# Designing a small binder against a PTS EIIA domain

The target is a PTS EIIA type-4 domain-containing protein from Eubacteriales. Domains of this family pass phosphoryl groups along a bacterial sugar-uptake system. The binder is a 90-residue minibinder with two short strands and three helices. Every structure and every effect on binding described here is computed from models, and none has been tested in the laboratory.

Target sequence: MSLSSSCEVKNERKGGSFMLIIMTHGDFAEGILNSARMILGEIPDVYTICIQPEMGPSQIKDEFLSIANQAKDGEHLTVMVDIVSGTPCNVSVQMSEQFENYTVLSGLNLAMLIQFIMNDDAPSQQIRAEDALTEARRQTINVLEAFRQR

Starting binder sequence: GNYWFIVDGRVFDEDEFREKAEEAIKNGASIEELSSLLLNIQVKLSAYERYLRNEGPSPEVERDIRRAERLFRKLRKKKAEQYKEEAAAQ

Predicted complex (target, then binder):
């Protein structure tokens, strides 16, 4: 990771410019980002929305827009949500009407997040997101069963 | 201790993992496989660095870090090449 993070070229970001929003029920978004920092160190351009029980839909949308509207022209917005069919997912889908360069991934886990952040060399943000989704699924295993199959 | 690597639901010891990574560097591999190898190494590097920070200097662990970093760089380069090859095949 750090091997290329100091890429001495003064480019802002590799693989294209991105903003990542992690939006979840409760504090999971902040917690998983903190876990990712244990593995990767500093992680710029990643924002969290931790939906609390008292937050209504308009508040959630306002917070989302206050972050997403900071995206630079042409910057791809990727949203990672905890589970399908919940408020994070529903709001993220509703926001798709307002953003052209936009991807929503559900089923957030630490592998998804880390793979997405590490993958600076992906040729597009769509490919970056799909590779992260694939790794998320590959990491979801029955560990002791894997050892029994050895 | 022993560090196990799990790639696509299969368990590898350190020698098996290194062999798999070296084969991928030499002959190429799918984006999925390269991604899994790189993530496994990144997690291991984080654990090694945390060990040194909390347990103090260890020439053995420092050597393991250098080996893992070399492998990481080669795999990352191979992954970048694989992305270009897949784009050209479109």
């Amino acid at each position: 990771m750090s091997l290329s993070s100091s890429c001495e070229v003064k480019n802002e970001r590799k693989g294209g410019s991105f903003m990542l929003i992690i939006m979840t029920h409760g504090d999971f978004a902040e917690g998983i980002l903190n876990s990712a920092r244990m593995i990767l160190g500093e992680i710029p351009d990643v924002y969290t929305i931790c939906i609390q029980p008292e937050m209504g839909p308009s508040q959630i949308k306002d917070e989302f827009l206050s972050i997403a509207n900071q995206a630079k022209d042409g910057e791809h917005l990727t949203v990672m949500v905890d589970i399908v069919s919940g408020t994070p997912c529903n709001v993220s889908v509703q926001m798709s009407e307002q953003f052209e360069n936009y991807t929503v991934l559900s089923g957030l886990n630490l592998a998804m997040l880390i793979q997405f952040i590490m993958n600076d060399d992906a040729p597009s943000q769509q490919i970056r997101a799909e590779d992260a989704l694939t790794e998320a699924r590959r990491q979801t295993i029955n560990v002791l069963e894997a050892f029994r199959q050895r | 201790g022993n560090y196990w690597f799990i790639v696509d639901g299969r368990v590898f010891d350190e020698d098996e993992f290194r062999e798999k990574a070296e084969e991928a560097i030499k002959n190429g591999a799918s984006i999925e496989e390269l991604s899994s190898l790189l993530l496994n190494i990144q997690v291991k590097l984080s654990a090694y660095e945390r060990y040194l920070r909390n347990e103090g200097p260890s020439p053995e662990v420092e050597r393991d870090i250098r080996r893992a970093e070399r492998l990481f760089r080669k795999l990352r380069k191979k992954k970048a090449e694989q992305y270009k090859e897949e784009a050209a095949a479109q």

The target site is mostly helical and has three kinds of surface. A greasy patch includes target residues Ile39, Leu40, Ala111, Ile114 and Met118. Beside it lies an acidic stretch with Asp120, Asp121, Asp131 and Glu135. At the far side, target Arg138 and Arg150 bring positive charge, with Phe147 close by.

In the starting model, the binder's strands and first helix face the arginines, helix 2 lies along the greasy patch, and helix 3 runs past the acidic loop. Each round edits the current lead, which changes only when a variant is predicted to bind better.

## Round 1

Tighter or looser binding after Ile6→Leu, Ser35→Asn and Leu39→Met?

Prediction: Neither, really; the variant ranks about level, and the starting design remains the current lead. On helix 2, binder Asn35 gains hydrogen bonds to target Gln115 and Asp131, where Ser35 made only slight contact. Met39 still sits in the greasy patch, trading Ile114's neighbor Gln115 for Met118 and Gln139, and Leu6 still covers Ile141. Elsewhere, binder Tyr83 loses its hydrogen bond to Asn119. The gains and losses may roughly cancel.

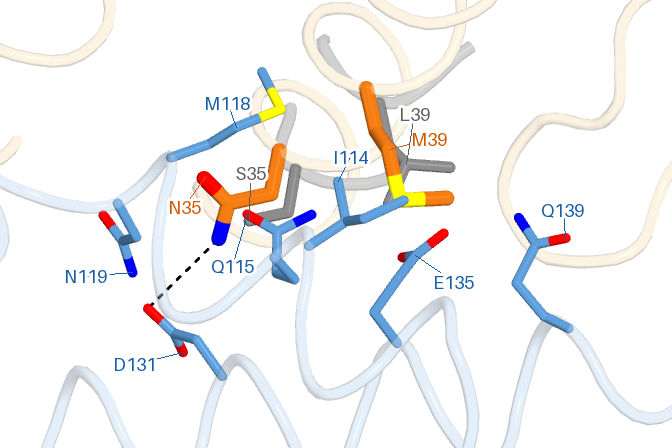
Ser35→Asn and Leu39→Met near target Gln115, Met118 and Asp131, with the old side chains gray, the new ones orange and the target's residues blue. In every panel, a dashed line is a polar contact in that particular model; the discussion ignores those that don't recur across predictions.

## Round 2

Explain what Glu69→Trp and Arg76→Thr do to the binding of the binder.

Prediction: They impair binding, and the current lead stays. Both positions are on helix 3. Residue 69 has no steady contact with the target before or after, while Arg76 forms a salt bridge with target Asp121 that Thr76 cannot replace. A likely reason for the drop is that threonine carries no charge to answer the aspartate, though the pair was not tested separately.

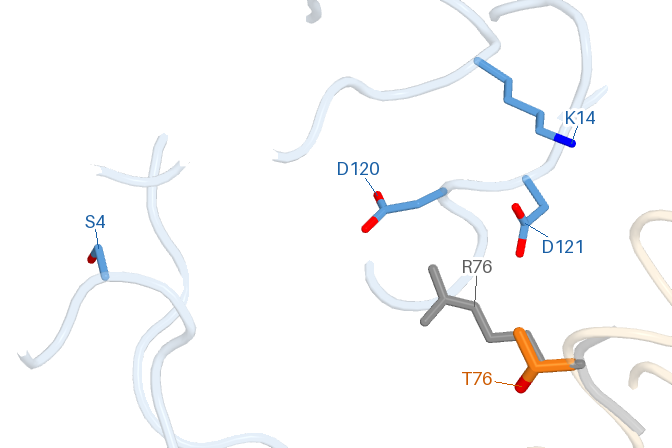
Arg76→Thr beside target Asp120 and Asp121.

## Round 3

Compare the Asn40→Gln, Phe72→Ala and Arg76→Gly variant with the current lead: which binds the target more tightly?

Prediction: The current lead does, by a large margin, and it is kept. The model finds no dependable placement for the variant, so there are no new contacts to read. In the lead, Phe72 covers target Met1 and Met118, Arg76 pairs with Asp121, and Asn40 only grazes Gln139. The edits strip away both a large aromatic ring and a positive charge, which plausibly hurts, but their shares cannot be separated.

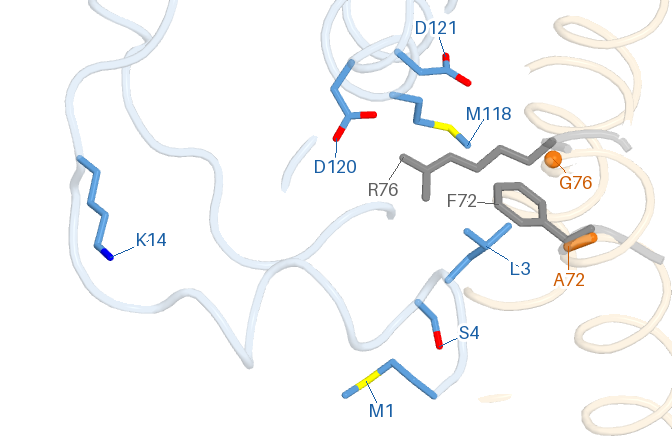
Phe72→Ala and Arg76→Gly near target Met1, Met118 and Asp121.

## Round 4

Tighter or looser binding after Glu69→Gly and Tyr83→Ile?

Prediction: Looser, by a large margin; the lead is unchanged. Again the variant's position on the target is not resolved with confidence. Tyr83, on helix 3, lies against target Asn119, Asp121, Ala122, Pro123 and Ile127, and also hydrogen-bonds to Asn119. Isoleucine is greasy enough for part of that surface, but its side chain cannot hydrogen-bond, which may be part of the problem. Glu69 had no steady target contact to lose.

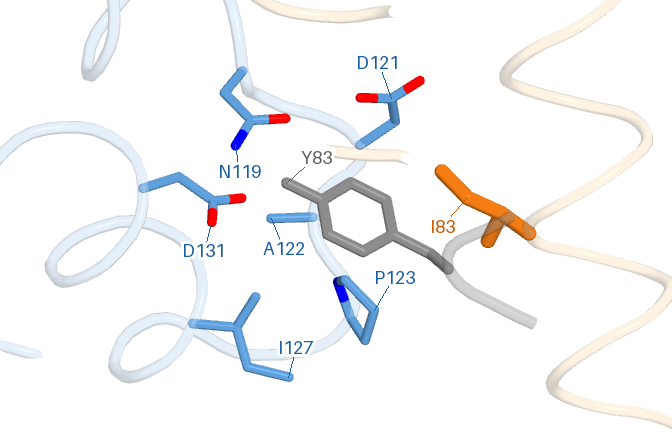
Tyr83→Ile among target Asn119, Asp121, Pro123 and Ile127.

## Round 5

Explain what Leu38→Arg, Arg76→Pro and Tyr83→Glu do to the binding of the binder.

Prediction: They impair it severely, and the current lead stands. No trustworthy complex emerges. Leu38 has only a light touch on target Met118, but Arg76 supplies the salt bridge to Asp121 and Tyr83 the broad contact around it. One plausible reason is charge: the edits remove a positive side chain and add a negative one close to an aspartate. Proline also tends to disrupt helices, so blame cannot be assigned to a single edit.

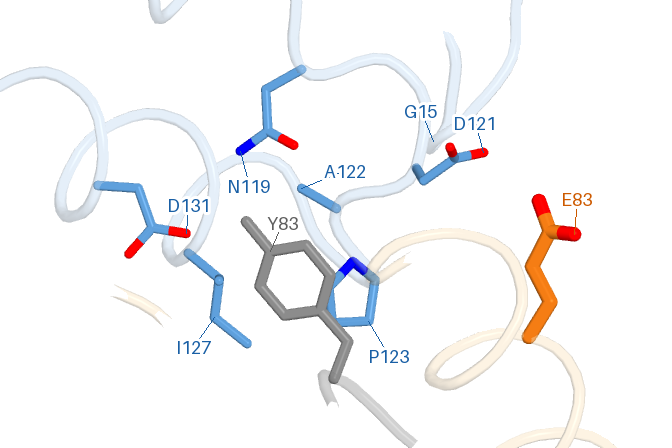
Tyr83→Glu near target Asn119, Asp121 and Pro123, with the variant laid onto the earlier design's pose.

## Round 6

Compare the Phe72→Gln and Tyr83→Gln variant with the current lead: which binds the target more tightly?

Prediction: The current lead does, and the gap is large, so nothing is carried forward. The variant has no reliable modeled pose. Both edits replace an aromatic ring on helix 3 with a polar, flexible chain: Phe72 had covered Met1 and Met118, and Tyr83 the Asn119-to-Ile127 surface. Glutamine can hydrogen-bond, but it offers less greasy surface, a likely handicap at one or both positions.

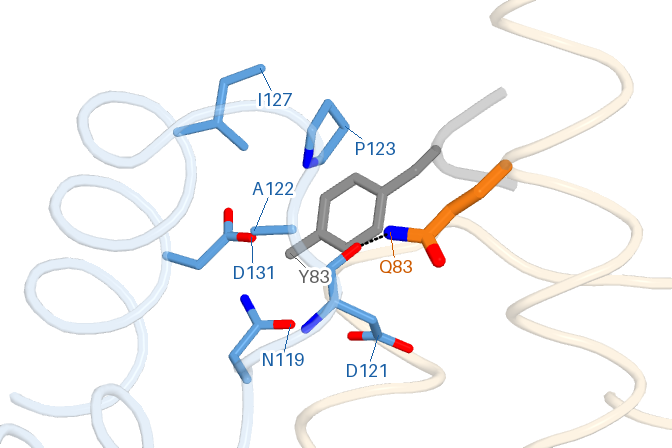
Tyr83→Gln facing target Asn119, Asp121, Ala122 and Pro123.

## Round 7

Tighter or looser binding after Leu38→Asn and Lys79→Ser?

Prediction: Looser, and by a lot; the lead does not change. Once more the model cannot settle how the two proteins fit together. Lys79 on helix 3 hydrogen-bonds to target Asn119, while Leu38 on helix 2 makes only marginal contact with Met118. Serine is shorter and uncharged, so it may fail to do lysine's job. The contacts alone do not explain so large a fall, and Leu38→Asn may contribute.

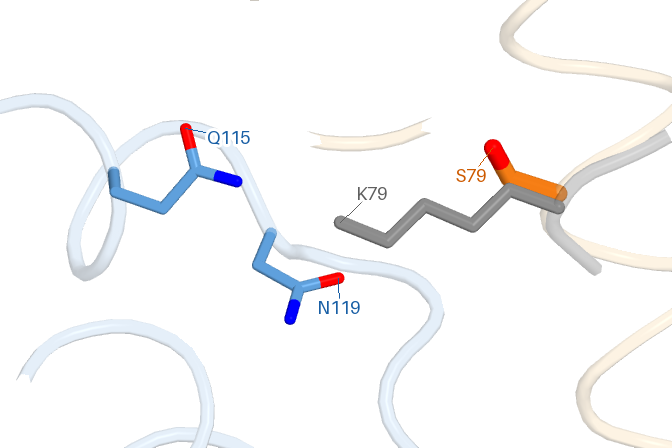
Lys79→Ser near target Gln115 and Asn119.

## Round 8

Explain what Glu33→Asp and Lys79→Arg do to the binding of the binder.

Prediction: They enhance binding by a large margin, and this variant becomes the current lead. On helix 2, Asp33 forms a salt bridge with target Arg138, which Glu33 had hardly touched. On helix 3, Arg79 keeps the hydrogen bond to Asn119, adds one to Gln115 and lies against Asn119. The backbone of binder Glu32 also gains a hydrogen bond to Arg138. The added charged and polar contacts probably help, but the edits came as a pair, so neither earns sole credit.

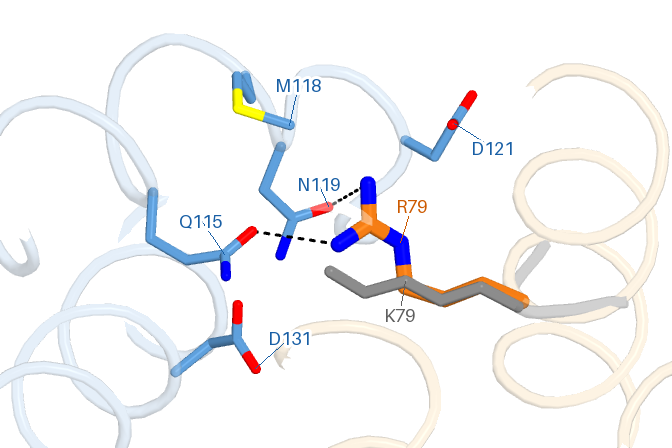
Lys79→Arg reaching target Gln115 and Asn119.

## Round 9

Compare the Glu16→Gln and Arg79→Asn variant with the current lead: which binds the target more tightly?

Prediction: The current lead does, by a wide margin, and it is retained. The variant's pose is not confidently predicted. In the lead, Glu16 on helix 1 has a salt bridge with target Arg150, and Arg79 bonds to Gln115 and Asn119. Both replacements are polar but uncharged, and Asn79 is also much shorter. Losing charge at both ends of the interface is a reasonable suspect.

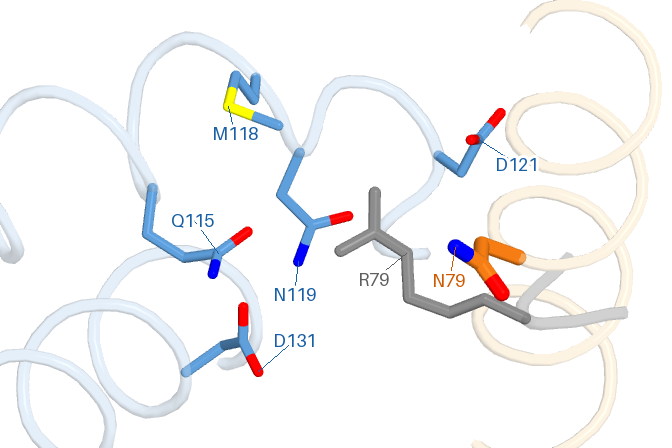
Arg79→Asn near target Gln115, Asn119 and Asp121, with the variant laid onto the earlier design's pose.

## Round 10

Tighter or looser binding after Ser35→Gly, Ser36→His and Arg76→Lys?

Prediction: Looser, so the lead from round 8 remains. Gly35 keeps its backbone hydrogen bond to target Gln115 but gives up the bond to Asp131. Lys76 preserves the salt bridges to Asp120 and Asp121. His36 keeps its bond to Glu135 and loses the one to Arg138, though it rests against both. Farther off, binder Trp4 and Asp8 lose packing on Arg150 and Arg138. Histidine's bulk may disturb this edge, but the edits were not separated.

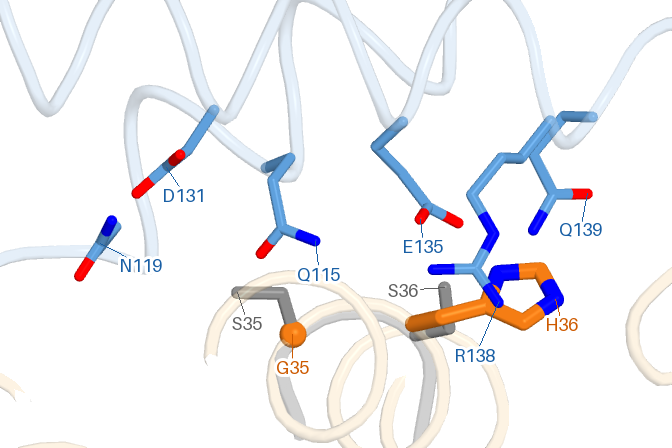
Ser35→Gly and Ser36→His beside target Gln115, Asp131, Glu135 and Arg138.

## Round 11

Explain what Phe12→Trp, Ile31→Val and Arg79→Glu do to the binding of the binder.

Prediction: They impair binding badly, and the current lead holds. The model offers no convincing complex. Phe12 and Ile31 touch target Arg150 and Asp131 only lightly, whereas Arg79 holds Gln115 and Asn119. Glu79 reverses the charge next to an acidic stretch of the target, so repulsion is a plausible cause, with the other two edits not excluded.

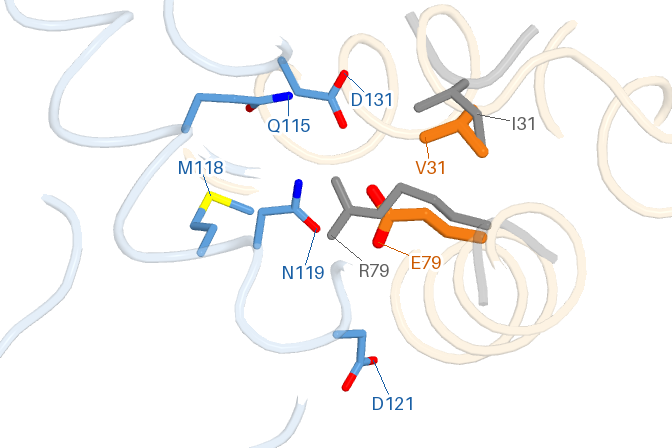
Ile31→Val and Arg79→Glu near target Gln115, Asn119, Asp121 and Asp131.

## Round 12

Compare the Leu39→Phe, Gln42→Glu and Phe72→Ile variant with the current lead: which binds the target more tightly?

Prediction: The current lead does, by a large margin, and it stays. Here the binder shifts on the target. Phe39 actually touches more of the greasy patch, adding Ala111 and Met118. But Glu42 loses the side-chain hydrogen bond to the backbone of Ile39, along with its packing on Leu40, and Ile72 loses steady contact with Met118. Ser46 also drops its bond to the backbone of Met38. Extra greasy contact at one position apparently does not make up for these losses.

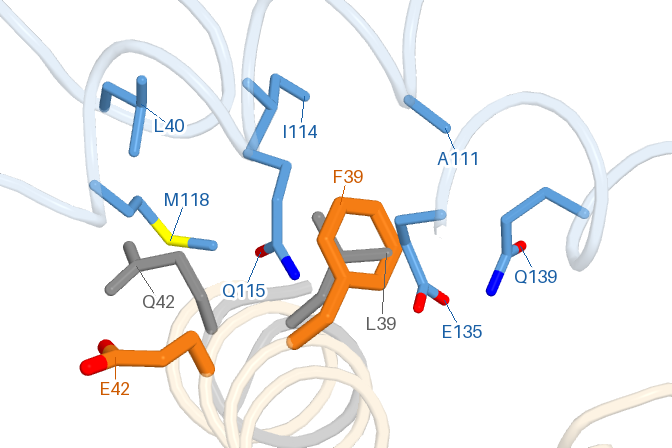
Leu39→Phe and Gln42→Glu near target Leu40, Ala111, Ile114 and Met118.

## Round 13

Tighter or looser binding after Ser35→Gly, Arg53→Lys and Ala80→Lys?

Prediction: Neither, really; the two rank about the same, and the lead is not replaced. Gly35 keeps the backbone bond to target Gln115 and loses the one to Asp131, but binder Tyr83 now hydrogen-bonds to Asp131 instead. Residue 53 has no steady target contact either way, and Lys80 lies against Asp121 much as Ala80 did. The new tyrosine bond may offset the lost serine one.

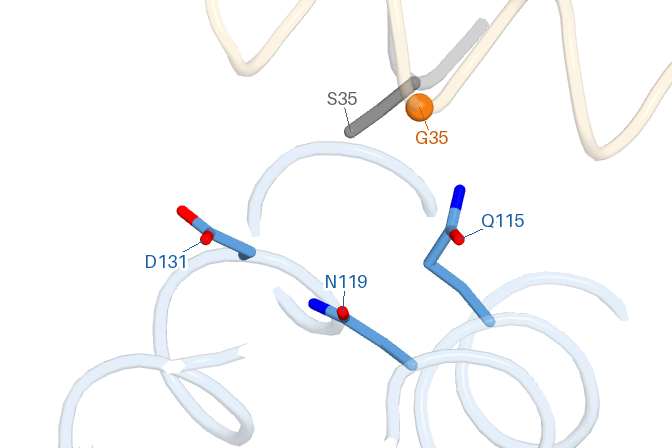
Ser35→Gly near target Gln115, Asn119 and Asp131.

## Round 14

Explain what Phe12→Tyr, Ser35→His and Tyr83→Met do to the binding of the binder.

Prediction: They impair binding by a large margin, and the current lead is kept. His35 still bonds to target Gln115 and Asp131 and packs on both, while Tyr12 makes the same faint contact with Arg150 as before. Met83 keeps Asp121, Ala122 and Pro123 but loses Asn119 and Ile127. Arg79 also lets go of Gln115. Methionine is greasy but has neither an aromatic ring nor a hydroxyl, which probably counts against it here.

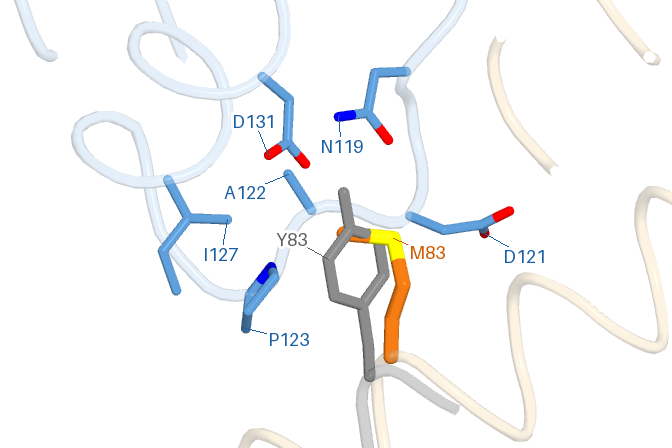
Tyr83→Met among target Asn119, Asp121, Pro123 and Ile127.

## Round 15

Compare the Glu32→Ala, Ser35→Gly and Arg76→Lys variant with the current lead: which binds the target more tightly?

Prediction: The variant does, and it becomes the new current lead. Ala32 gives up packing on target Thr134 but keeps its backbone hydrogen bond to Arg138. Gly35 keeps the backbone bond to Gln115, and Lys76 keeps both salt bridges, to Asp120 and Asp121. Tyr83 gains a bond to Asp131, and Val43 now packs on Ile39. Removing a negative charge from the side of helix 2 near Asp131 may help, but Glu32→Ala was never tried alone.

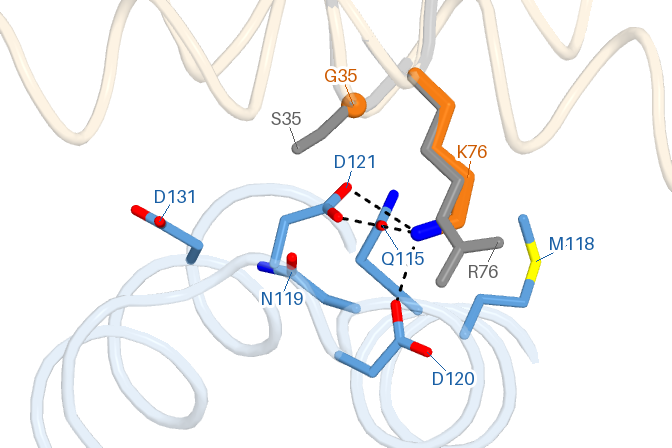
Ser35→Gly and Arg76→Lys near target Gln115, Asp120, Asp121 and Asp131.

## Round 16

Tighter or looser binding after Ser36→His, Lys74→Arg and Ala80→Lys?

Prediction: Looser; the lead from round 15 remains. His36 again loses the hydrogen bond to target Arg138 while keeping Glu135. Residue 74 has no steady target contact, and Lys80 still packs on Asp121. Across the interface, the Val11 backbone bond and the Glu16 salt bridge to Arg150 both disappear. Histidine is much larger than serine and may crowd the site, though this remains an inference from combined edits.

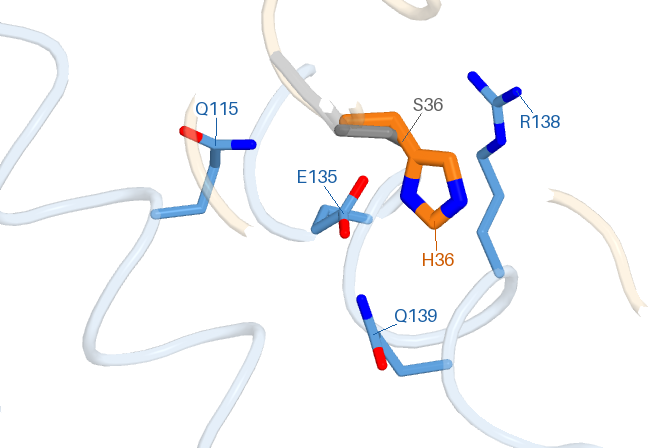
Ser36→His near target Glu135, Arg138 and Gln139.

## Round 17

Explain what Val11→Ala, Ile31→Val and Gly35→Ser do to the binding of the binder.

Prediction: They impair binding, so the current lead is kept. Ala11 still packs on target Phe147 and Arg150 and keeps its backbone bond to Arg150, but it no longer reaches Ala146. Ser35 retains only the backbone bond to Gln115, and Val31 remains a marginal contact. Val43 loses Ile39, and Tyr83 loses its packing on Asn119. The smaller greasy side chain at position 11 may explain part of the decline.

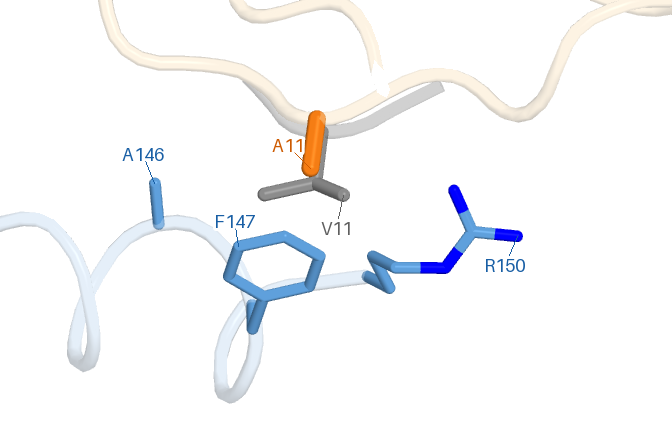
Val11→Ala beside target Ala146, Phe147 and Arg150.

## The final design

The best design overall is the round 15 variant, predicted to bind far better than the start. It combines Glu32→Ala, Glu33→Asp, Ser35→Gly, Arg76→Lys and Lys79→Arg.

Final binder sequence: GNYWFIVDGRVFDEDEFREKAEEAIKNGASIADLGSLLLNIQVKLSAYERYLRNEGPSPEVERDIRRAERLFRKLKKKRAEQYKEEAAAQ

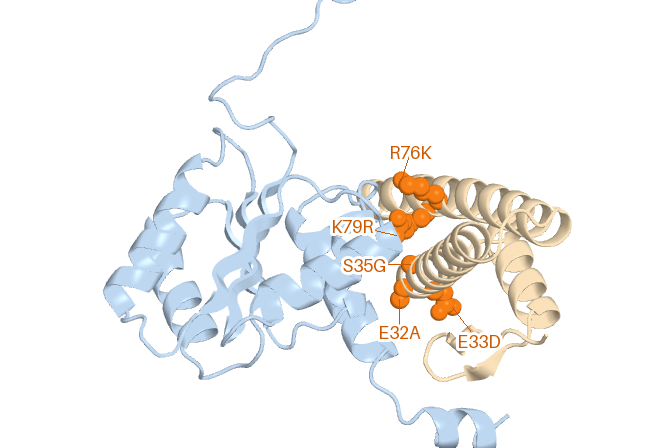
The whole final complex, with the target pale blue, the binder pale orange and the side chains that differ from the start shown as orange spheres.

## What this target wants from a binder

The predictions favor positive charge on helix 3, facing the acidic loop. Position 76 works as arginine or lysine, while threonine, glycine and proline all appear in weaker variants. Position 79 favors a long, positive side chain, with arginine in the best designs; serine, asparagine and glutamate all come with large losses.

Position 83 favors tyrosine, which combines an aromatic surface with hydrogen bonding. Isoleucine, glutamate, glutamine and methionine all accompany steep drops. Phenylalanine at 72 also looks worth keeping, since alanine, glutamine and isoleucine fare badly, though always alongside other edits.

On helix 2, a greasy residue suits position 39, and glutamine at 42 keeps its bond to the target backbone. Aspartate at 33 can pair with target Arg138. Position 35 is forgiving of small changes because its backbone can still bond to Gln115. Small serine looks safer than histidine at 36. Near target Arg150, the models favor keeping Val11 and the negative charge of Glu16.

The main things to avoid are negative charge beside the acidic loop, short or uncharged replacements for its basic partners, and loss of the helix 3 aromatics. Most edits were tried in combination, so these are leanings to test, not settled rules.